# Designing a minibinder against a bacterial SnoaL-like protein

The target is a bacterial SnoaL-like domain-containing protein.

Target sequence: MKTLFITFLMITSLNINAQEMNDLFNIQQTISKLFVSTDNRNWNDIENLFTPKVTLDYSSMNHNPATELSPTDITSAWKTVLPGFTHTHHQIGNFITKIKGNKAHSFCYGTATHYLKNENGNIWTVVGSYDFDLVKVNNLWKISSMTFNYQYQDGNTKLIEQAIQNVTSK

Starting binder: MIFIQAMLSHIAENASPDERREMIEFLRRLIRQVEKKGDSPENRAMISVLRPALAAVEAAAEESQ

Structure prediction before any mutation:
């Protein structure tokens, strides 16, 4: 009896630790897939990473309060600009993730590089960090909130205008 | 990640008065181009992004005066 009870407690502790490591891995996969799918223009894949209602906070750039959007609202907005670049590349890292049950918060660094051939410079880069809130729904981690914390930008800021024009002209 | 309204607002806030005027003219021209293409879901989505972006850049220009 005593040996079986101690063995049960040890197995239970190992399973709890494995679940937390699995959750940590899957949260970082969800966030990484957001940026990779965005750079590949995989709109349906992007939409599947969010909850049906998403809080979006870019107040560090525009000083406006956070807004609530659907995944299709988000992708519809991105379709107006992202395909106008030849390439976009989001590099993320330095994850700090905290998990509490079926909810999580994840911080990461993010650098977004935009490429478009232009006589005044081909590169526009935006640097900052993200704060994500996530919820576990049907064993999948979905993003319920995304905050961008702007730090700086560099390069040819006119490329965004050219990218929008490229989309508009199609 | 790009949010056109946020990016353009921030760029305009840090731009010269001449650069802000050019951004306003650019956005007004784009809105006219999209309106000329007629009514469609794609064109409505573009207008729904461009009009708030224009308003944000206009507000940034007024605050700088």
């Amino acid at each position: 009896m005593k040996t079986l009870f101690i063995t049960f407690l040890m197995i239970t502790s190992l399973n709890i630790n494995a679940q937390e490591m699995n959750d940590l891995f899957n949260i970082q996969q969800t966030i990484s897939k957001l940026f990779v799918s965005t750079d590949n223009r995989n709109w349906n894949d992007i939409e599947n990473l969010f909850t049906p209602k998403v809080t979006l906070d870019y107040s560090s750039m525009n000083h406006n309060p956070a807004t609530e959007l659907s995944p299709t609202d988000i992708t519809s907005a991105w379709k107006t600009v992202l395909p106008g670049f030849t390439h976009t590349h989001h590099q993320i890292g330095n994850f700090i993730t905290k998990i509490k049950g079926n909810k999580a918060h994840s911080f990461c660094y993010g650098t977004a590089t935009h490429y478009l051939k232009n006589e005044n410079g081909n590169i526009w880069t935006v640097v900052g960090s993200y704060d994500f809130d996530l919820v576990k729904v049907n064993n999948l981690w979905k993003i319920s909130s995304m905050t961008f914390n702007y730090q700086y930008q560099d390069g040819n800021t006119k490329l965004i205008e050219q990218a929008i024009q490229n989309v508009t002209s199609k | 990640m790009i949010f056109i309204q946020a990016m353009l607002s921030h760029i305009a806030e840090n731009a010269s008065p001449d650069e802000r005027r050019e951004m306003i003219e650019f956005l007004r021209r784009l809105i006219r181009q999209v309106e000329k293409k007629g009514d469609s879901p794609e064109n409505r989505a573009m207008i729904s992004v461009l009009r708030p972006a224009l308003a944000a850049v206009e507000a940034a220009a007024e605050e700088s005066q």

All structures and outcomes here are a model's predictions rather than measurements, and real binding may differ.

## Step 1. What does M1S do at the binder's N-terminus?

Computed binding goes down, and the starting design remains the current lead. Binder M1 nestles against target F35, T38 and W78, with backbone hydrogen bonds to Y58 and Y130. Serine only grazes target A77, suggesting that a long, nonpolar side chain helps seat the terminus in this aromatic pocket.

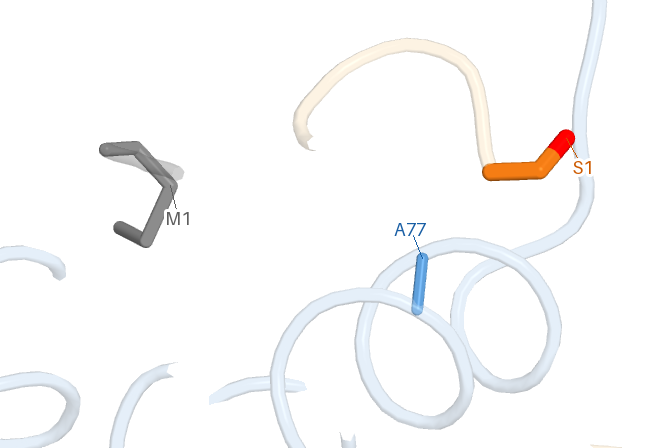
M1S near target A77, with the old binder overlaid on the new pose, the old side chain gray, the new one orange and target residues blue. In every panel, a dashed line is a polar contact in that particular model; only those that persist from model to model count as bonds in the text.

## Step 2. How does S9T in the binder's first helix fare?

Computed binding stays about level, so the change is not kept. Serine and threonine both rest against target N62, and the extra methyl group finds no new partner.

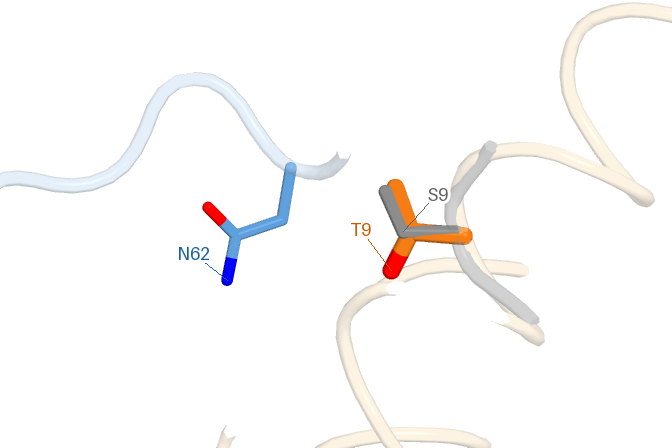
S9T beside target N62.

## Step 3. What follows from F3Y in the binder's opening loop?

Computed binding goes up, making this the current lead. The ring still lies against target Y58, while the added hydroxyl forms a hydrogen bond to target H114. Adding a polar contact without sacrificing the aromatic one plausibly explains the gain.

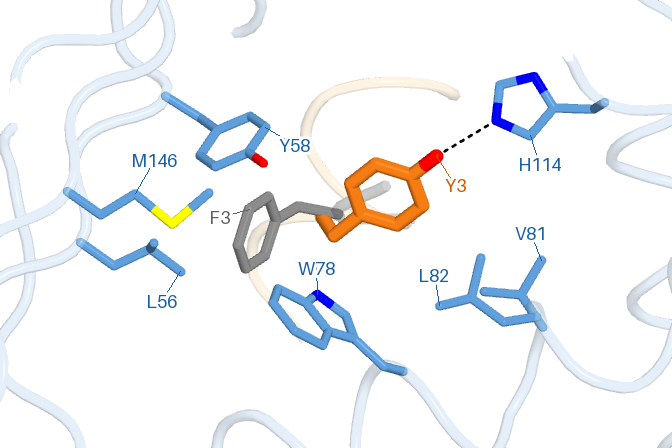
F3Y among target residues including L56, Y58, W78 and H114.

## Step 4. What happens with F26S in the binder's second helix?

The change sends computed binding sharply down and is dropped. Binder F26 lies across E161 and Q165 on a target helix, whereas serine hardly reaches E161. Even polar side chains have carbon stretches that a ring can cover, and losing that cover may be the cost.

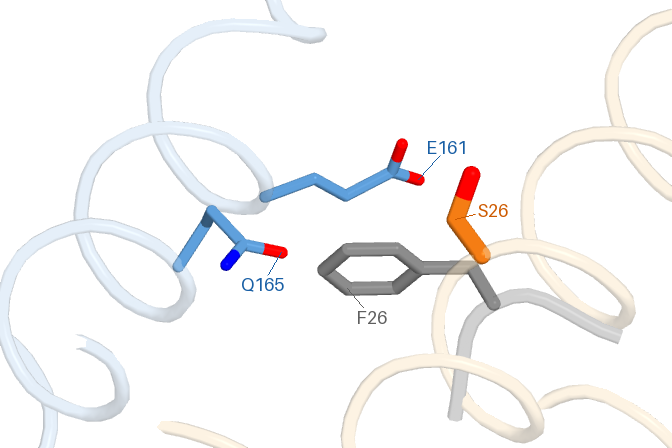
F26S facing target E161 and Q165.

## Step 5. How about F26I at the same position?

Again computed binding goes far down, so the current lead keeps F26. Isoleucine touches target E161 but loses Q165. In this design, hydrophobic character alone seems unable to replace the ring's reach and flat shape.

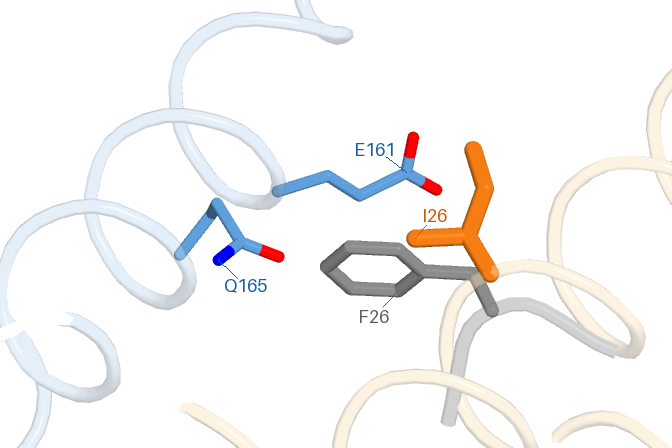
F26I facing target E161 and Q165.

## Step 6. What does H10W do in the binder's first helix?

Computed binding goes down steeply, and the change is discarded. Binder H10 sits against target M61 and Y150 and hydrogen-bonds to the latter. The tryptophan variant cannot be placed reliably, so its contacts offer no explanation, though the larger ring may simply not fit.

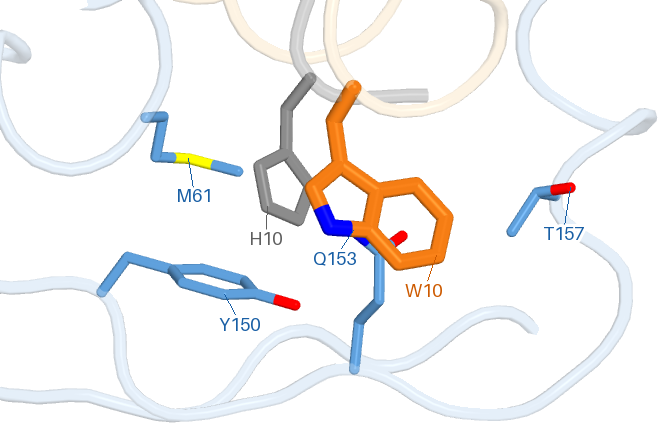
H10W with target M61, Y150, Q153 and T157.

## Step 7. And what does H10F do?

Here too, computed binding goes down by a wide margin, and H10 stays. Phenylalanine still meets target Y150 but cannot hydrogen-bond to it, and contact with target M61 disappears. The site appears to favor histidine's compact, polar ring.

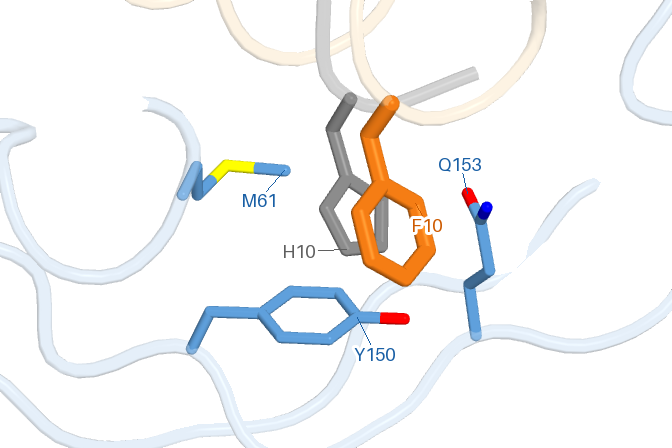
H10F with target M61, Y150 and Q153.

## Step 8. What comes of L30A in the binder's second helix?

With alanine, computed binding goes up, and the change joins F3Y in the current lead. Leucine contacts target I164, Q165 and T168, while alanine merely brushes I164 and T168. Meanwhile, binder F26 reaches target I164 and binder L50 reaches target T80, although binder M46 loses target T80 and V167. The smaller side chain may let the helices settle more comfortably against the target.

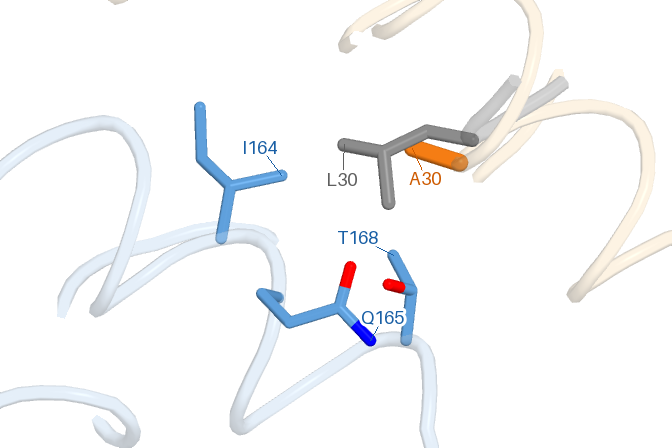
L30A opposite target I164, Q165 and T168.

## Step 9. What does S9T do in this new setting?

There is no clear shift in computed binding, and S9 is retained. Serine now only skims target N62. Threonine makes fuller contact, but that apparently counts for little.

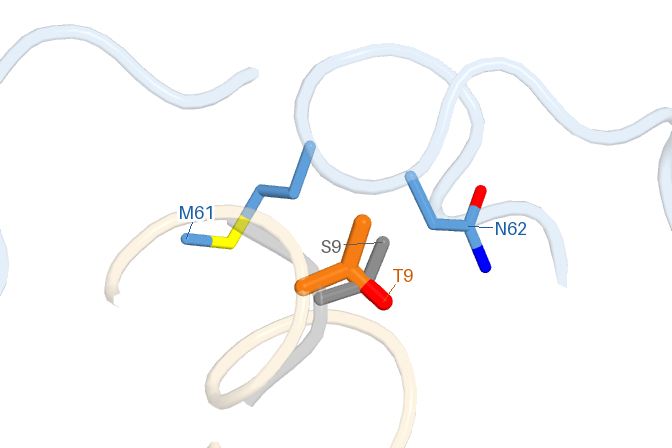
S9T near target M61 and N62.

## Step 10. How does I2P+L8I+H10F fare across the opening loop and first helix?

Together they drive computed binding far down, and none is kept. Binder I2 sits among target V81, L82, F85, H114 and W124, with a backbone hydrogen bond to W78. Proline, which has no backbone NH, lies by target L56 and L69 instead, and binder M1 loses target F35, T38 and Y58.

Binder I8 makes only glancing contact with target I160 and I164, and binder F10 lacks the hydrogen bond to target Y150. Step 7 makes H10F a likely contributor, but the shares cannot be separated.

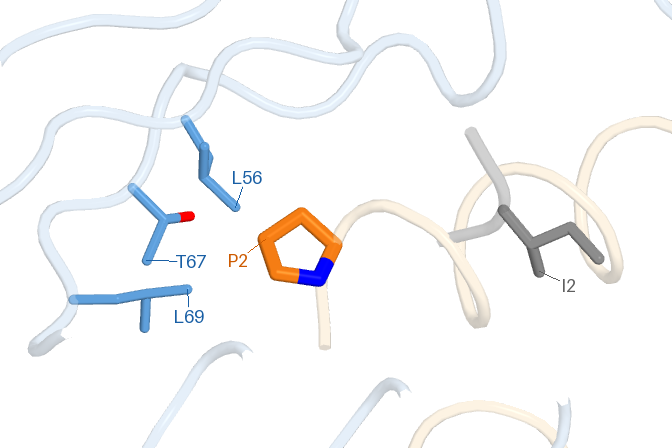
I2P near target L56, T67 and L69, with the old binder overlaid on the new pose.

## Step 11. What is the effect of I2N in the opening loop?

Computed binding is roughly unchanged, and the current lead keeps I2. Asparagine leaves the largely hydrophobic site for target A77, and binder M1 again loses target F35, T38 and Y58. New contacts may compensate, as binder Y3 meets target W78 and V81 and binder M1 meets target T67. Still, the contacts do not fully explain so neutral a result.

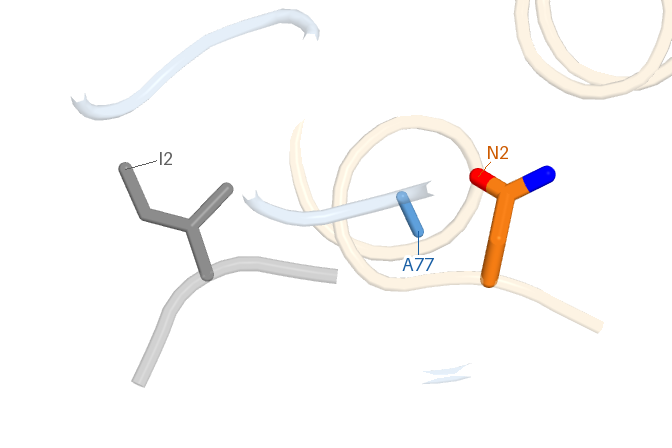
I2N near target A77, with the old binder overlaid on the new pose.

## Step 12. What does L50H do in the binder's third helix?

It brings computed binding down and is set aside. Leucine leans on target T80, while histidine hydrogen-bonds to it and touches target I164. Despite added contacts along the first helix, binder M1 loses target F35, T38 and Y58. Step 11 tolerates that loss, so the cost may also come from putting a polar ring where leucine fits.

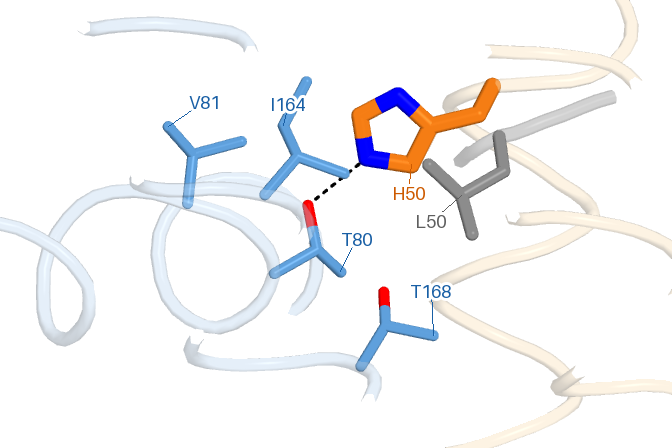
L50H among target T80, V81, I164 and T168.

## Step 13. What happens with L8F+F26S+Q33N across the first two helices?

Computed binding goes up, and all three changes enter the current lead. Binder L8 touches target I160, whereas F8 also covers E161 and I164. Binder S26 stays against target E161 and forms a backbone hydrogen bond to Q165. Binder N33 keeps the contact with target S169, adds T168 and also hydrogen-bonds to Q165.

F26S alone is very costly in step 4, so F8 may be taking over the surface that the old ring covered. However, L30A and Q33N are now present too, and no single change can claim the gain.

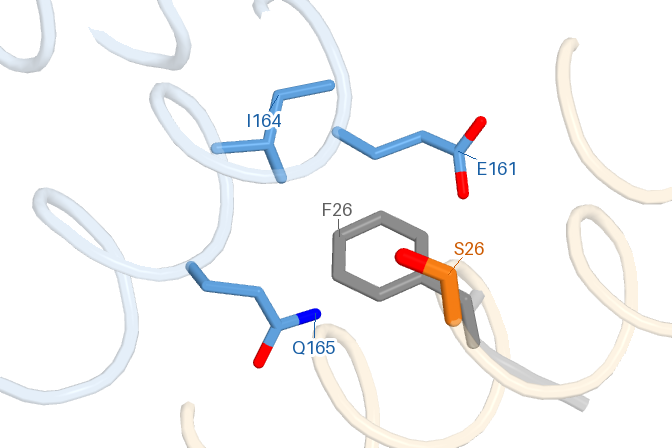
F26S with target E161, I164 and Q165.

## Step 14. How does the current lead respond to M1S?

Its computed binding goes down heavily, so M1 stays. Methionine here fills a pocket of target F35, T38, W78, H90, Y130 and M146, while serine only flanks D73 and A77. Binder I2 also loses target V81, L82 and its hydrogen bond to W78. The methionine thus seems to help position the whole loop.

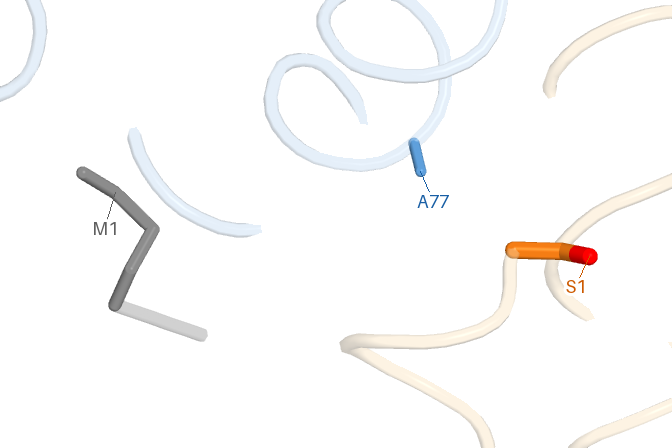
M1S beside target A77, with the old binder overlaid on the new pose.

## Step 15. What does Y3W+D18G+M23Q do in the opening loop and second helix?

Computed binding holds about steady, and the changes are not adopted. Binder W3 keeps target L56 and Y58 and adds L69, I74, A77 and W78. Before and after, binder position 18 has no lasting target contact, and position 23 scarcely meets target E161. Either the larger ring adds little, or its benefit is offset, perhaps by glycine loosening the helix.

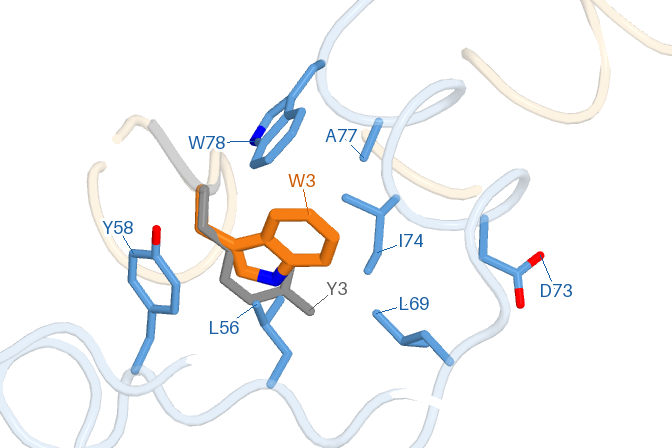
Y3W among target residues including L56, Y58, L69, I74 and W78.

## Step 16. What comes of M7V in the first helix?

The change leaves computed binding much as it is, and M7 is retained. Valine loses target M61 but keeps W124 and I160, while binder M46 gains target T80. A shorter hydrophobic side chain appears sufficient here.

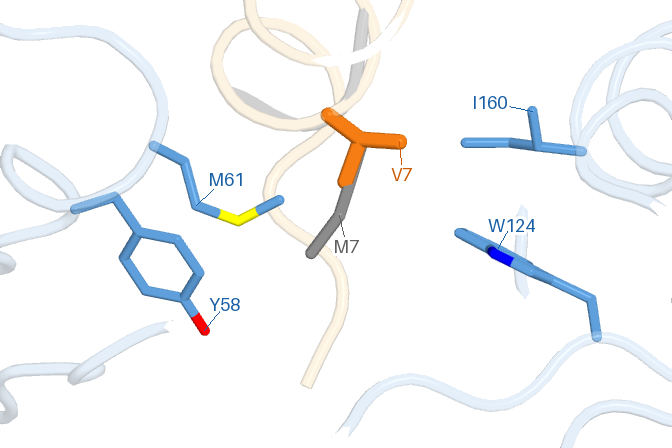
M7V with target Y58, M61, W124 and I160.

## What the target wants from a binder

The best design comes from step 13 and carries F3Y+L8F+F26S+L30A+Q33N. Its computed binding is far above that of the start, and its interface is confidently predicted.

Final binder: MIYIQAMFSHIAENASPDERREMIESLRRAIRNVEKKGDSPENRAMISVLRPALAAVEAAAEESQ

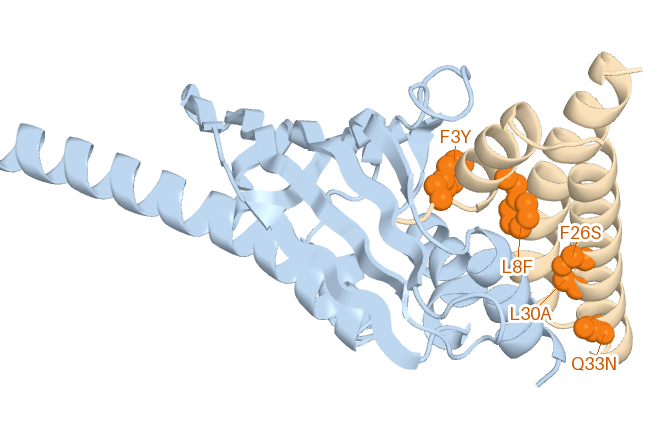
The final complex, with the target pale blue, the binder pale orange and side chains that differ from the start as orange spheres.

The predictions favor methionine at binder position 1, filling the target's aromatic pocket, and histidine at 10, hydrogen-bonded to target Y150. They prefer tyrosine to phenylalanine at binder position 3, beside target L56 and Y58, although its hydrogen bond to H114 is absent from the final model.

Along the target helix from I160 to S169, they favor alanine over leucine at binder position 30. They also seem to favor a ring against target E161, supplied by binder F26 or by F8 together with S26 and N33. Binder positions 2, 7 and 9 are more forgiving, accepting asparagine, valine and threonine respectively.

The predictions disfavor serine at binder position 1, phenylalanine or tryptophan at 10, histidine at 50, and removing the ring at 26 on its own. Extra contacts alone do not ensure stronger computed binding.